# Side-chain replacements in a minibinder against bacterial GrpE

The starting design was an 82-residue helical minibinder modelled against GrpE, a bacterial co-chaperone. Nothing was assayed: all structures and binding effects are model predictions.

Target sequence: MTKNKANKTEDLEQQLGELTLDLQRTRADFENYRKRVEAEKQSAHQMGQAKSVMKLLPVIDTIERAIANVPEELKDNPWAKGVAGLNKQLDKQLKEIGLEKIDTKPGTPFNPELHQAVQFDEEAEGDKEVIAEELRAGYTLDGTVIRDAMVKVTRQSSESTRADVKENTDASEK

Starting design: SEEAKREVLLAFMEVYQGLFEILLASGSPKRRERLRRLREAVENYRALVEFFLKEFPNDPIGRRLREEDVPERLRLVEEEIQ

Here is the predicted structure of the unmutated complex.
């Protein structure tokens, strides 16, 4: 008898792969899919990966929206904490395939290559556009933007950046 | 609510299924090493499935997961990555 561990593991990986292929084979165009994949594998394989990742983004958005909308009375609930922790681990695991969130920390300079401005803070004054709030996460795949972050933009003064933080606090003491 | 909880669990499962599909479909020659780097992800997915089956024992999606023996298949994958 050969060792069950090696045979079982190989069988399991094969079963997972076969299940995935079976789902893909429900298409009448399986042969056309296979030919296209072969013709494109040298020059466009990353485009196929990006297409598959794009399908996950709405589901990831749903998870993040659910976490952000947890009622205040439930935020200390073990379920809610577990979900938030799992999402943090999921973000780390998605980084292993090259999927990373675009930085949208408040105060980050607005960059039209990374961000899409969909709301503006009408009350802010200044000559520098910065991010006020993330409205929908944006993502890069292997450094390439596959979806812009949707953000609210505000204005900030570009004067004395370091001094603004410390000296303005001291000056506004009264 | 129980329905909001159900939807969140299903969303996580869907993302993990997509993640594994991407990894298994890649032409990478180092499949075992790839799975070792995602060992924690496999553990999380199995825990999600087991938690869903416990919380929603009569759910039609749960029945399909049991019929395909998904928890046991994931446990065996975890043991191989070990």
């Amino acid at each position: 008898m050969t060792k069950n561990k090696a045979n079982k593991t190989e069988d399991l990986e094969q079963q997972l792969g076969e299940l995935t292929l079976d789902l893909q084979r429900t298409r009448a165009d399986f042969e056309n899919y296979r030919k296209r994949v072969e013709a494109e594998k040298q020059s466009a394989h990353q485009m196929g990966q990006a297409k598959s990742v794009m399908k996950l983004l709405p589901v990831i958005d749903t998870i993040e929206r659910a976490i952000a909308n947890v009622p205040e009375e439930l935020k200390d609930n073990p379920w809610a904490k577990g979900v938030a922790g799992l999402n943090k681990q999921l973000d780390k695991q998605l980084k292993e395939i090259g999927l990373e969130k675009i930085d949208t920390k408040p105060g980050t300079p607005f960059n039209p290559e990374l961000h899409q401005a969909v709301q503006f803070d009408e009350e802010a004054e200044g000559d520098k556009e910065v991010i006020a709030e993330e409205l929908r996460a944006g993502y890069t795949l292997d450094g390439t933007v596959i979806r812009d972050a949707m953000v609210k933009v505000t204005r900030q003064s570009s004067e004395s950046t370091r001094a603004d933080v410390k000296e303005n606090t001291d000056a506004s003491e009264k | 609510s129980e329905e909001a909880k159900r939807e969140v669990l299903l969303a996580f499962m869907e993302v993990y299924q997509g993640l594994f599909e991407i990894l298994l479909a890649s032409g990478s020659p180092k499949r075992r090493e790839r799975l070792r780097r995602l060992r924690e992800a496999v553990e999380n997915y199995r825990a999600l499935v087991e938690f869903f089956l416990k919380e929603f024992p009569n759910d039609p999606i749960g029945r399909r997961l049991r019929e395909e023996d998904v928890p046991e298949r994931l446990r065996l994958v975890e043991e191989e990555i070990q």

The binder's first helix lay along a helical, largely nonpolar face of GrpE. Binder K5 and V8 touched target W79, binder A11, F12 and V15 covered a patch including target V59, I63 and L90, and binder L19, I22 and L23 reached target I97. From the second helix, binder L48 and F51 met target L86 and W79, respectively. Each mutant was built on and compared with the baseline, the best design up to that point. All replacements were in the binder.

1. F12→Y altered a first-helix ring that lay against target I63, V83, L86, N87 and L90. Carrying it, the binder was predicted to attach about as firmly, and the baseline stayed. The pose shifted, but tyrosine kept all these partners and added a hydrogen bond to target N87. The retained ring probably mattered more than the added hydroxyl.

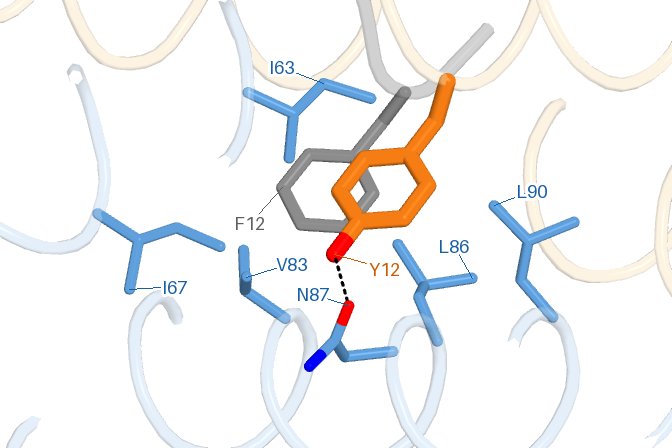
F12→Y among target I63, V83, L86, N87 and L90, with the old side chain gray, the new one orange and target residues blue. Here and below, any dashes link polar atoms that lie close in one sampled model; the text goes by what most predictions agree on, which may be fewer bonds.

2. L19→I + R31→F changed a first-helix leucine touching target I97 and a second-helix arginine with no lasting target contact. Afterwards, predicted affinity was lower, and both were dropped. Binder I19 reached target L94 as well as I97, while F31 found no partner. The pose moved, and binder Y16 lost its hydrogen bond to target Q93. Isoleucine's branching may have disturbed the helix packing, but the replacements were not separated.

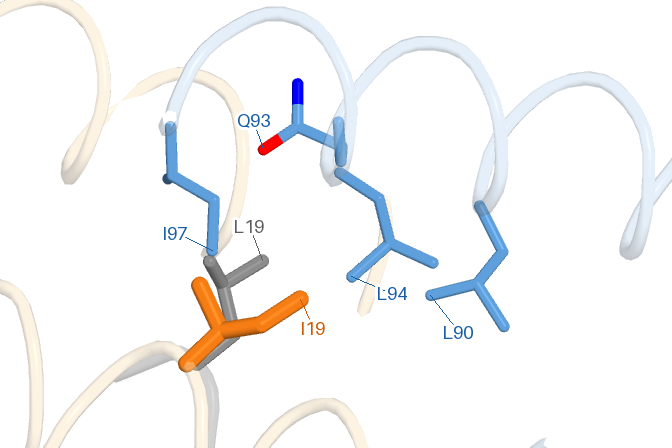
L19→I beside target L90, Q93, L94 and I97.

3. L23→F + L38→I replaced a first-helix contact with target I97 and a second-helix residue outside the interface. Modelled in complex, this mutant seemed no different as a binder and was not kept. Binder F23 still met target I97, and I38 made no steady contact. In a shifted pose, binder L19 traded target I97 for L94, suggesting that this end could rearrange around a larger nonpolar group.

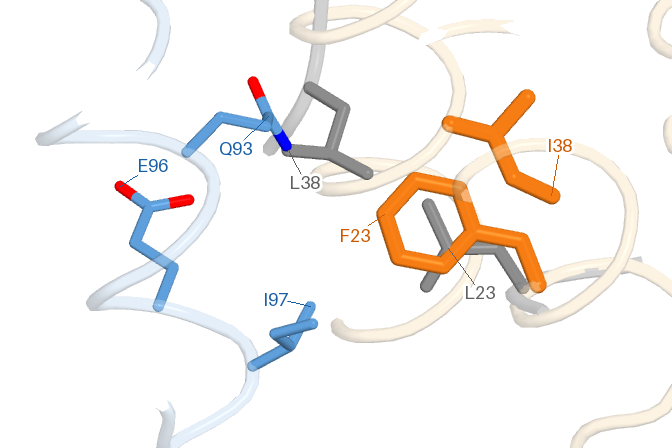
L23→F + L38→I with target Q93, E96 and I97.

4. Y16→D exchanged a first-helix tyrosine that rested on target L90 and Q93 and hydrogen-bonded to the latter. Per the model, binding fell far below the baseline, and the mutant was rejected. It could not be placed reliably on GrpE. A short, charged carboxylate was probably a poor substitute for a ring covering a leucine.

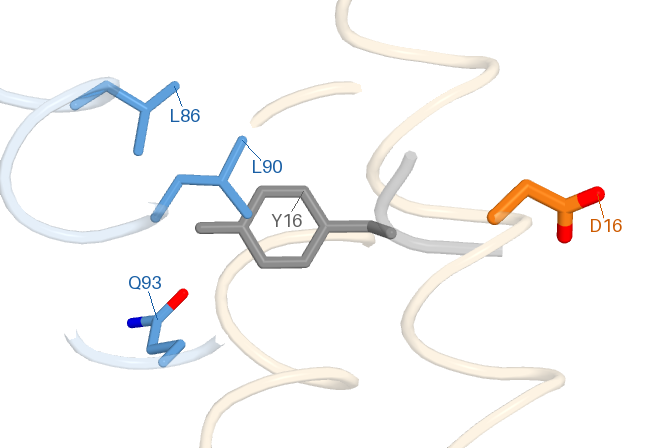
Y16→D, overlaid on the earlier design's pose, with target L86, L90 and Q93.

5. E40→D + P60→E shortened a second-helix glutamate that grazed target Q93 and removed a third-helix proline outside the interface. With both, the binder was predicted to attach more firmly, and this became the baseline. The pose shifted and binder R37 came against target E96. However, binder D40 lay near that same negative charge, and E60 had no steady partner. The contacts did not explain the gain, and neither replacement could be credited alone.

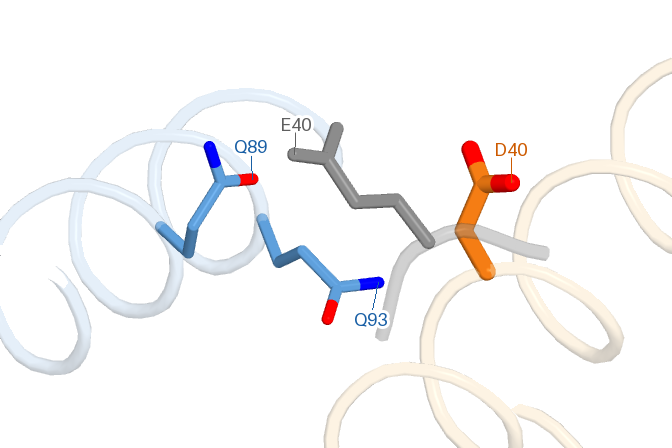
E40→D near target Q89 and Q93.

6. G27→R added a side chain to a loop glycine whose backbone hydrogen-bonded to target H45. Predicted affinity was about the same, so glycine was retained. Arginine made no lasting contact and the bond disappeared. As the pose shifted, binder R37 took over from R36 in a salt bridge with target E96. The loop bond appeared dispensable.

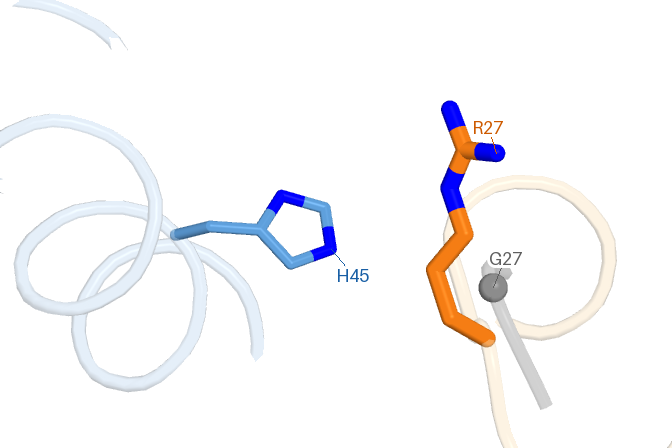
G27→R near target H45.

7. F51→Y added a hydroxyl to a second-helix ring touching target W79, G82 and L86. The modelled mutant seemed neither stronger nor weaker, and was set aside. Tyrosine kept only target W79, while binder V8 regained a contact with target V83, which may have offset the losses.

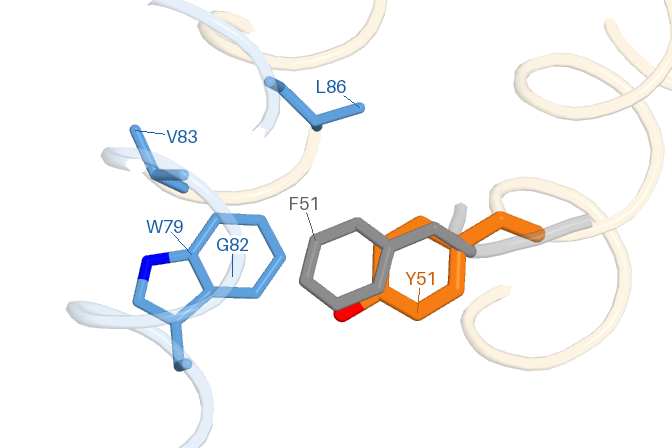
F51→Y with target W79, G82, V83 and L86.

8. L9→H + E55→K changed a first-helix leucine that brushed target W79, V83 and L86, and a second-helix glutamate resting on target W79. Computed binding moved downward, and neither was adopted. Binder H9 touched and hydrogen-bonded to the tryptophan, but K55 only skimmed it and F51 lost contact with it. The new bond may not have repaid the lost packing.

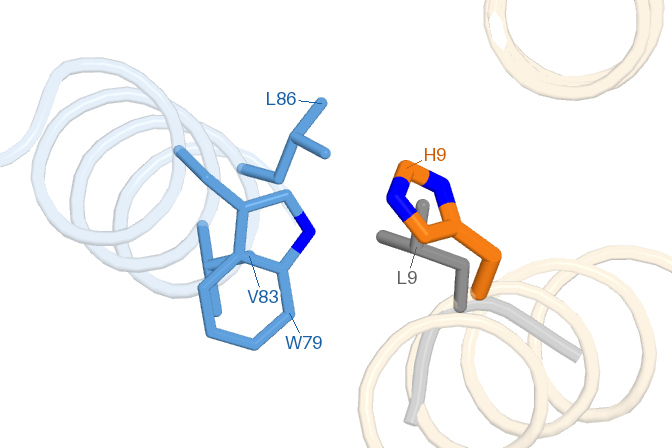
L9→H beside target W79, V83 and L86.

9. R37→Q removed the charge from a second-helix residue that lay against target E96 and hydrogen-bonded to its backbone. The binder was expected to attach with about equal firmness, and the baseline stood. Glutamine lost the packing but kept the backbone bond, which evidently did not require a positive charge.

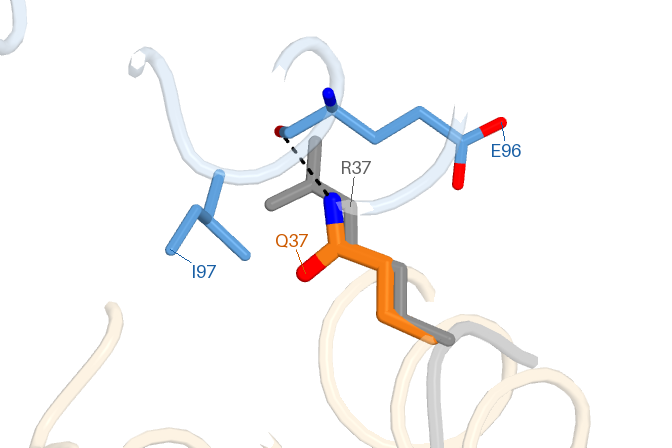
R37→Q near target E96 and I97.

10. Y16→N replaced the tyrosine, which in this baseline lay on target L90 and hydrogen-bonded to its backbone. Predicted affinity was lower, and tyrosine stayed. Asparagine hardly reached target L90 or Q93, and the displaced binder picked up polar contacts with target E13, Q24 and R27, far along the chain. Since this neutral residue also fell short, aspartate's charge was probably not the whole problem in mutant 4; both lacked the ring.

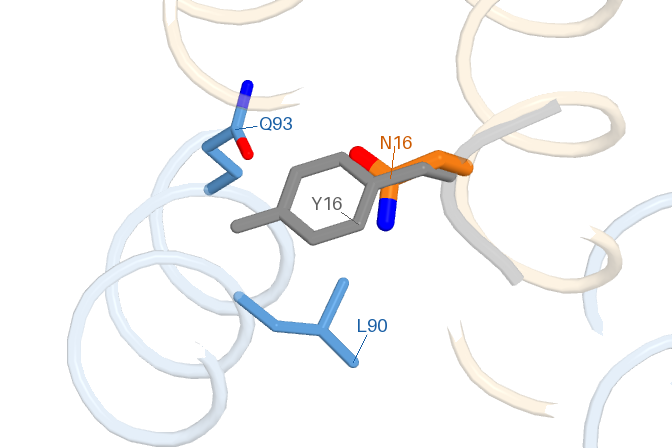
Y16→N with target L90 and Q93, the old binder overlaid on the new pose.

11. L48→F enlarged a second-helix side chain touching target L86. In the modelled complex, the mutant seemed a stronger binder, and it became the baseline. Phenylalanine kept the same partner, and binder N44 gained packing against target Q93. The flat, rigid ring may have fitted target L86 better and helped seat the second helix.

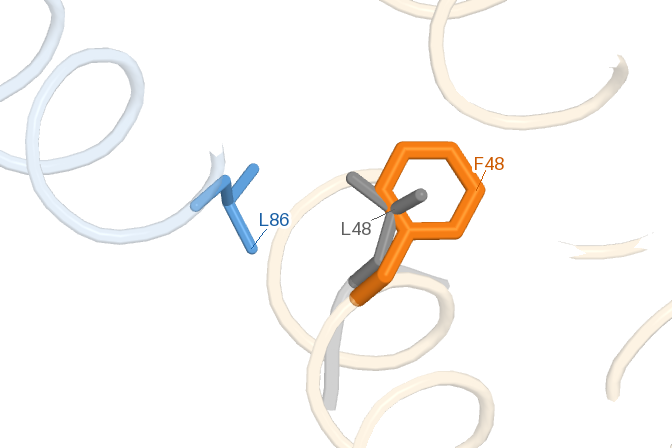
L48→F beside target L86.

12. F48→M put a flexible chain in place of that ring on target L86. Per the model, binding moved sharply downward, so phenylalanine remained. Methionine still touched the leucine, but binder N44 lost its hydrogen bond to target Q89 and its packing on Q89 and Q93. Shape, beyond nonpolar character alone, seemed to matter here.

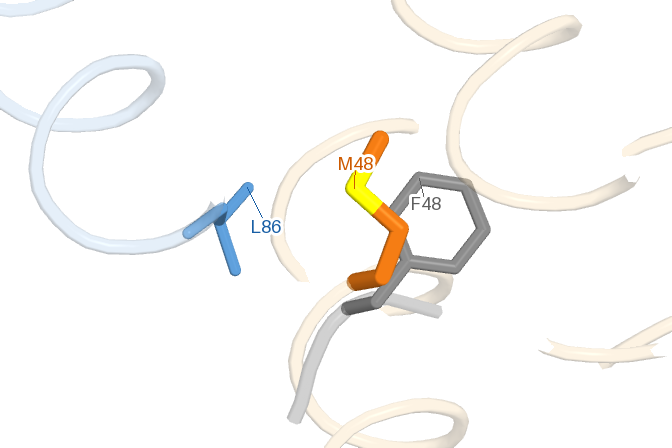
F48→M beside target L86.

13. F12→H + A25→R changed the ring lying among target I63, V83, L86, N87 and L90, and a first-helix alanine that grazed target H45. Carrying both, the binder was predicted to attach far less firmly, and they were discarded. Histidine hydrogen-bonded to target N87 and kept I63, but lost V83, L86 and L90. Binder R25 still only grazed target H45. The smaller, more polar ring was the likelier cause, though it was not tested alone.

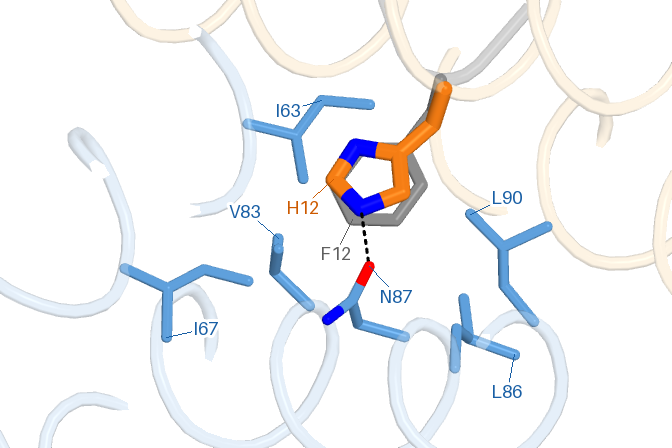
F12→H among target I63, V83, L86, N87 and L90.

14. Y16→H + R36→M replaced the tyrosine, now on target L90 and hydrogen-bonded to the backbone of target L86, and a second-helix arginine salt-bridged to target E96. Computed affinity was much lower, and the baseline was unchanged. Histidine still touched target L90 but did not make the bond, and methionine had no steady partner. Either lost polar interaction could have contributed.

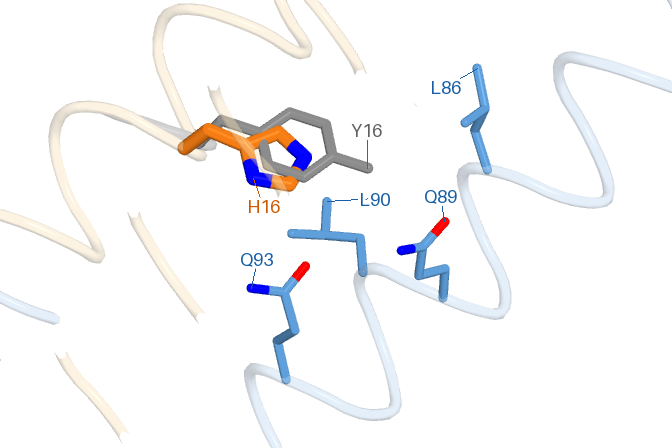
Y16→H with target L86, Q89, L90 and Q93.

15. A11→K + F48→E placed charges at a first-helix alanine touching target I63 and at the ring on target L86. The modelled mutant seemed a far weaker binder and was not carried forward. Lysine spread across target V59, T62 and I63, and glutamate still met target L86. Holding charges against mostly nonpolar surface probably cost more than the extra contact returned.

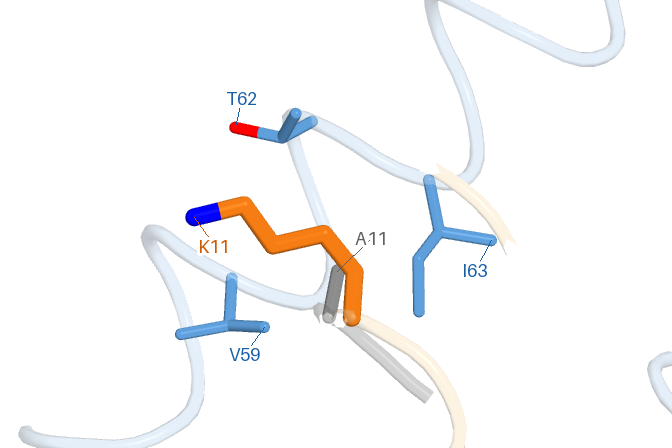
A11→K beside target V59, T62 and I63.

16. E14→F + V15→M altered first-helix neighbours: the glutamate skimmed target L56 and V59, and the valine sat against target V59, I60 and L90. Predicted binding dropped steeply, and both were rejected. No reliable pose emerged. Added bulk may have crowded the interface, but there were no dependable contacts to confirm this.

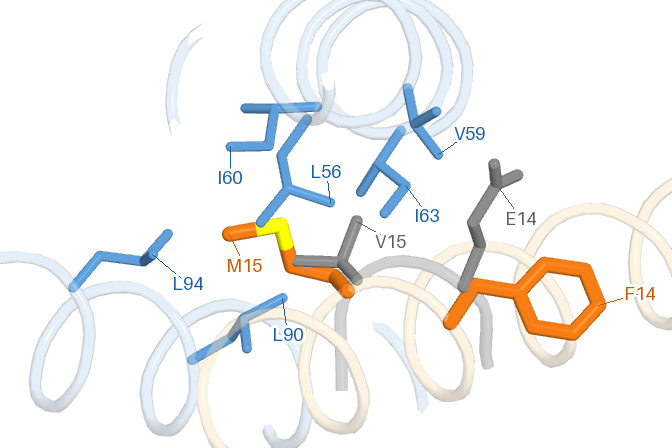
E14→F + V15→M, overlaid on the earlier design's pose, with target L56, V59, I60 and L90.

17. L23→D + F48→G replaced a leucine that by now only brushed target I97, and the ring on target L86. The binder was predicted to attach less firmly, and the baseline held. Both new residues made only marginal contact, and binder L19 and F51 lost target I97 and L86, respectively. Reduced nonpolar cover was a plausible cause, although the contacts did not explain why the decline was milder than with F48→M.

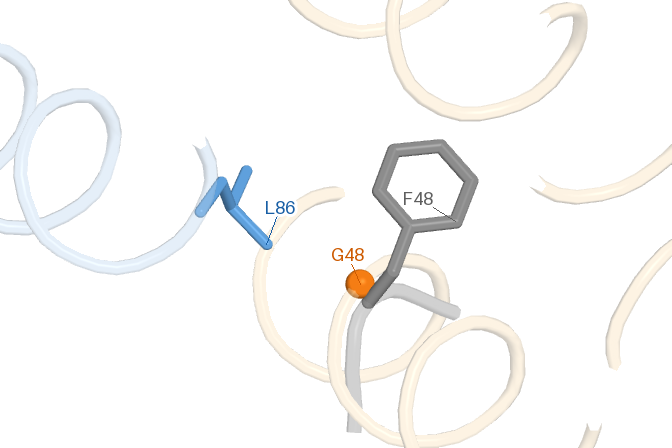
F48→G beside target L86.

18. F12→A removed the ring contacting target I63, V83, L86, N87 and L90. Predicted affinity was far lower, and phenylalanine was kept. Alanine scarcely reached target I63, and binder N44 lost its hold on target Q89 and Q93. Together with the tyrosine and histidine mutants, this suggested that the patch needed a large, mostly nonpolar ring.

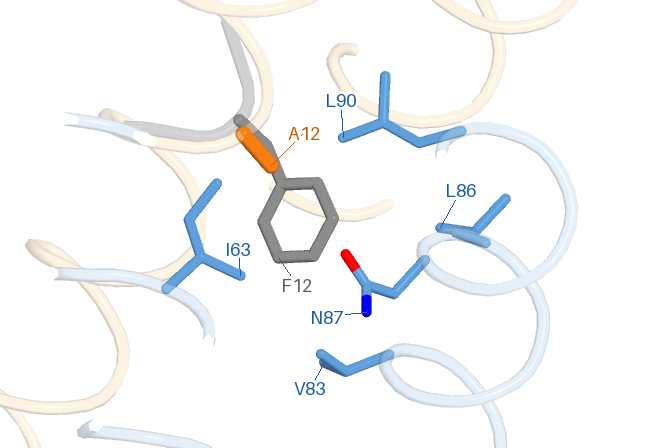
F12→A with target I63, V83, L86, N87 and L90.

The best design overall was mutant 11, carrying E40→D + P60→E + L48→F. Its interface was modelled with confidence, and it was predicted to bind far better than the starting design.

Final design: SEEAKREVLLAFMEVYQGLFEILLASGSPKRRERLRRLRDAVENYRAFVEFFLKEFPNDEIGRRLREEDVPERLRLVEEEIQ

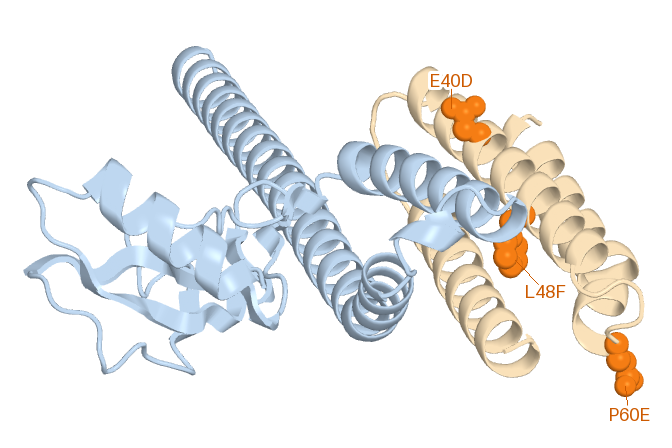
The final complex, with GrpE pale blue, the binder pale orange and side chains differing from the start as orange spheres.

The predictions favored aromatic side chains over the nonpolar centre of this GrpE face. Binder position 12 needed phenylalanine or tyrosine to span target I63, V83, L86 and L90. Position 16 did best with tyrosine, which covered target L90 while donating a hydrogen bond, and position 48 with phenylalanine on target L86. Around these, the favored design kept compact A11 and V15 by target I63 and V59, L19 on target I97, and F51 on target W79, where tyrosine was also tolerated.

Polar contacts lined the edge, with binder N44 on target Q89 and Q93 and binder R36 and R37 by target E96, although positions 37 and 27 accepted other residues. The predictions argued against small or polar substitutes at positions 12 and 16, methionine at 48 and trading nonpolar packing for a hydrogen bond. On the less certain evidence of paired replacements, they also disfavored charges at 11 and 48 and added bulk at 14 and 15.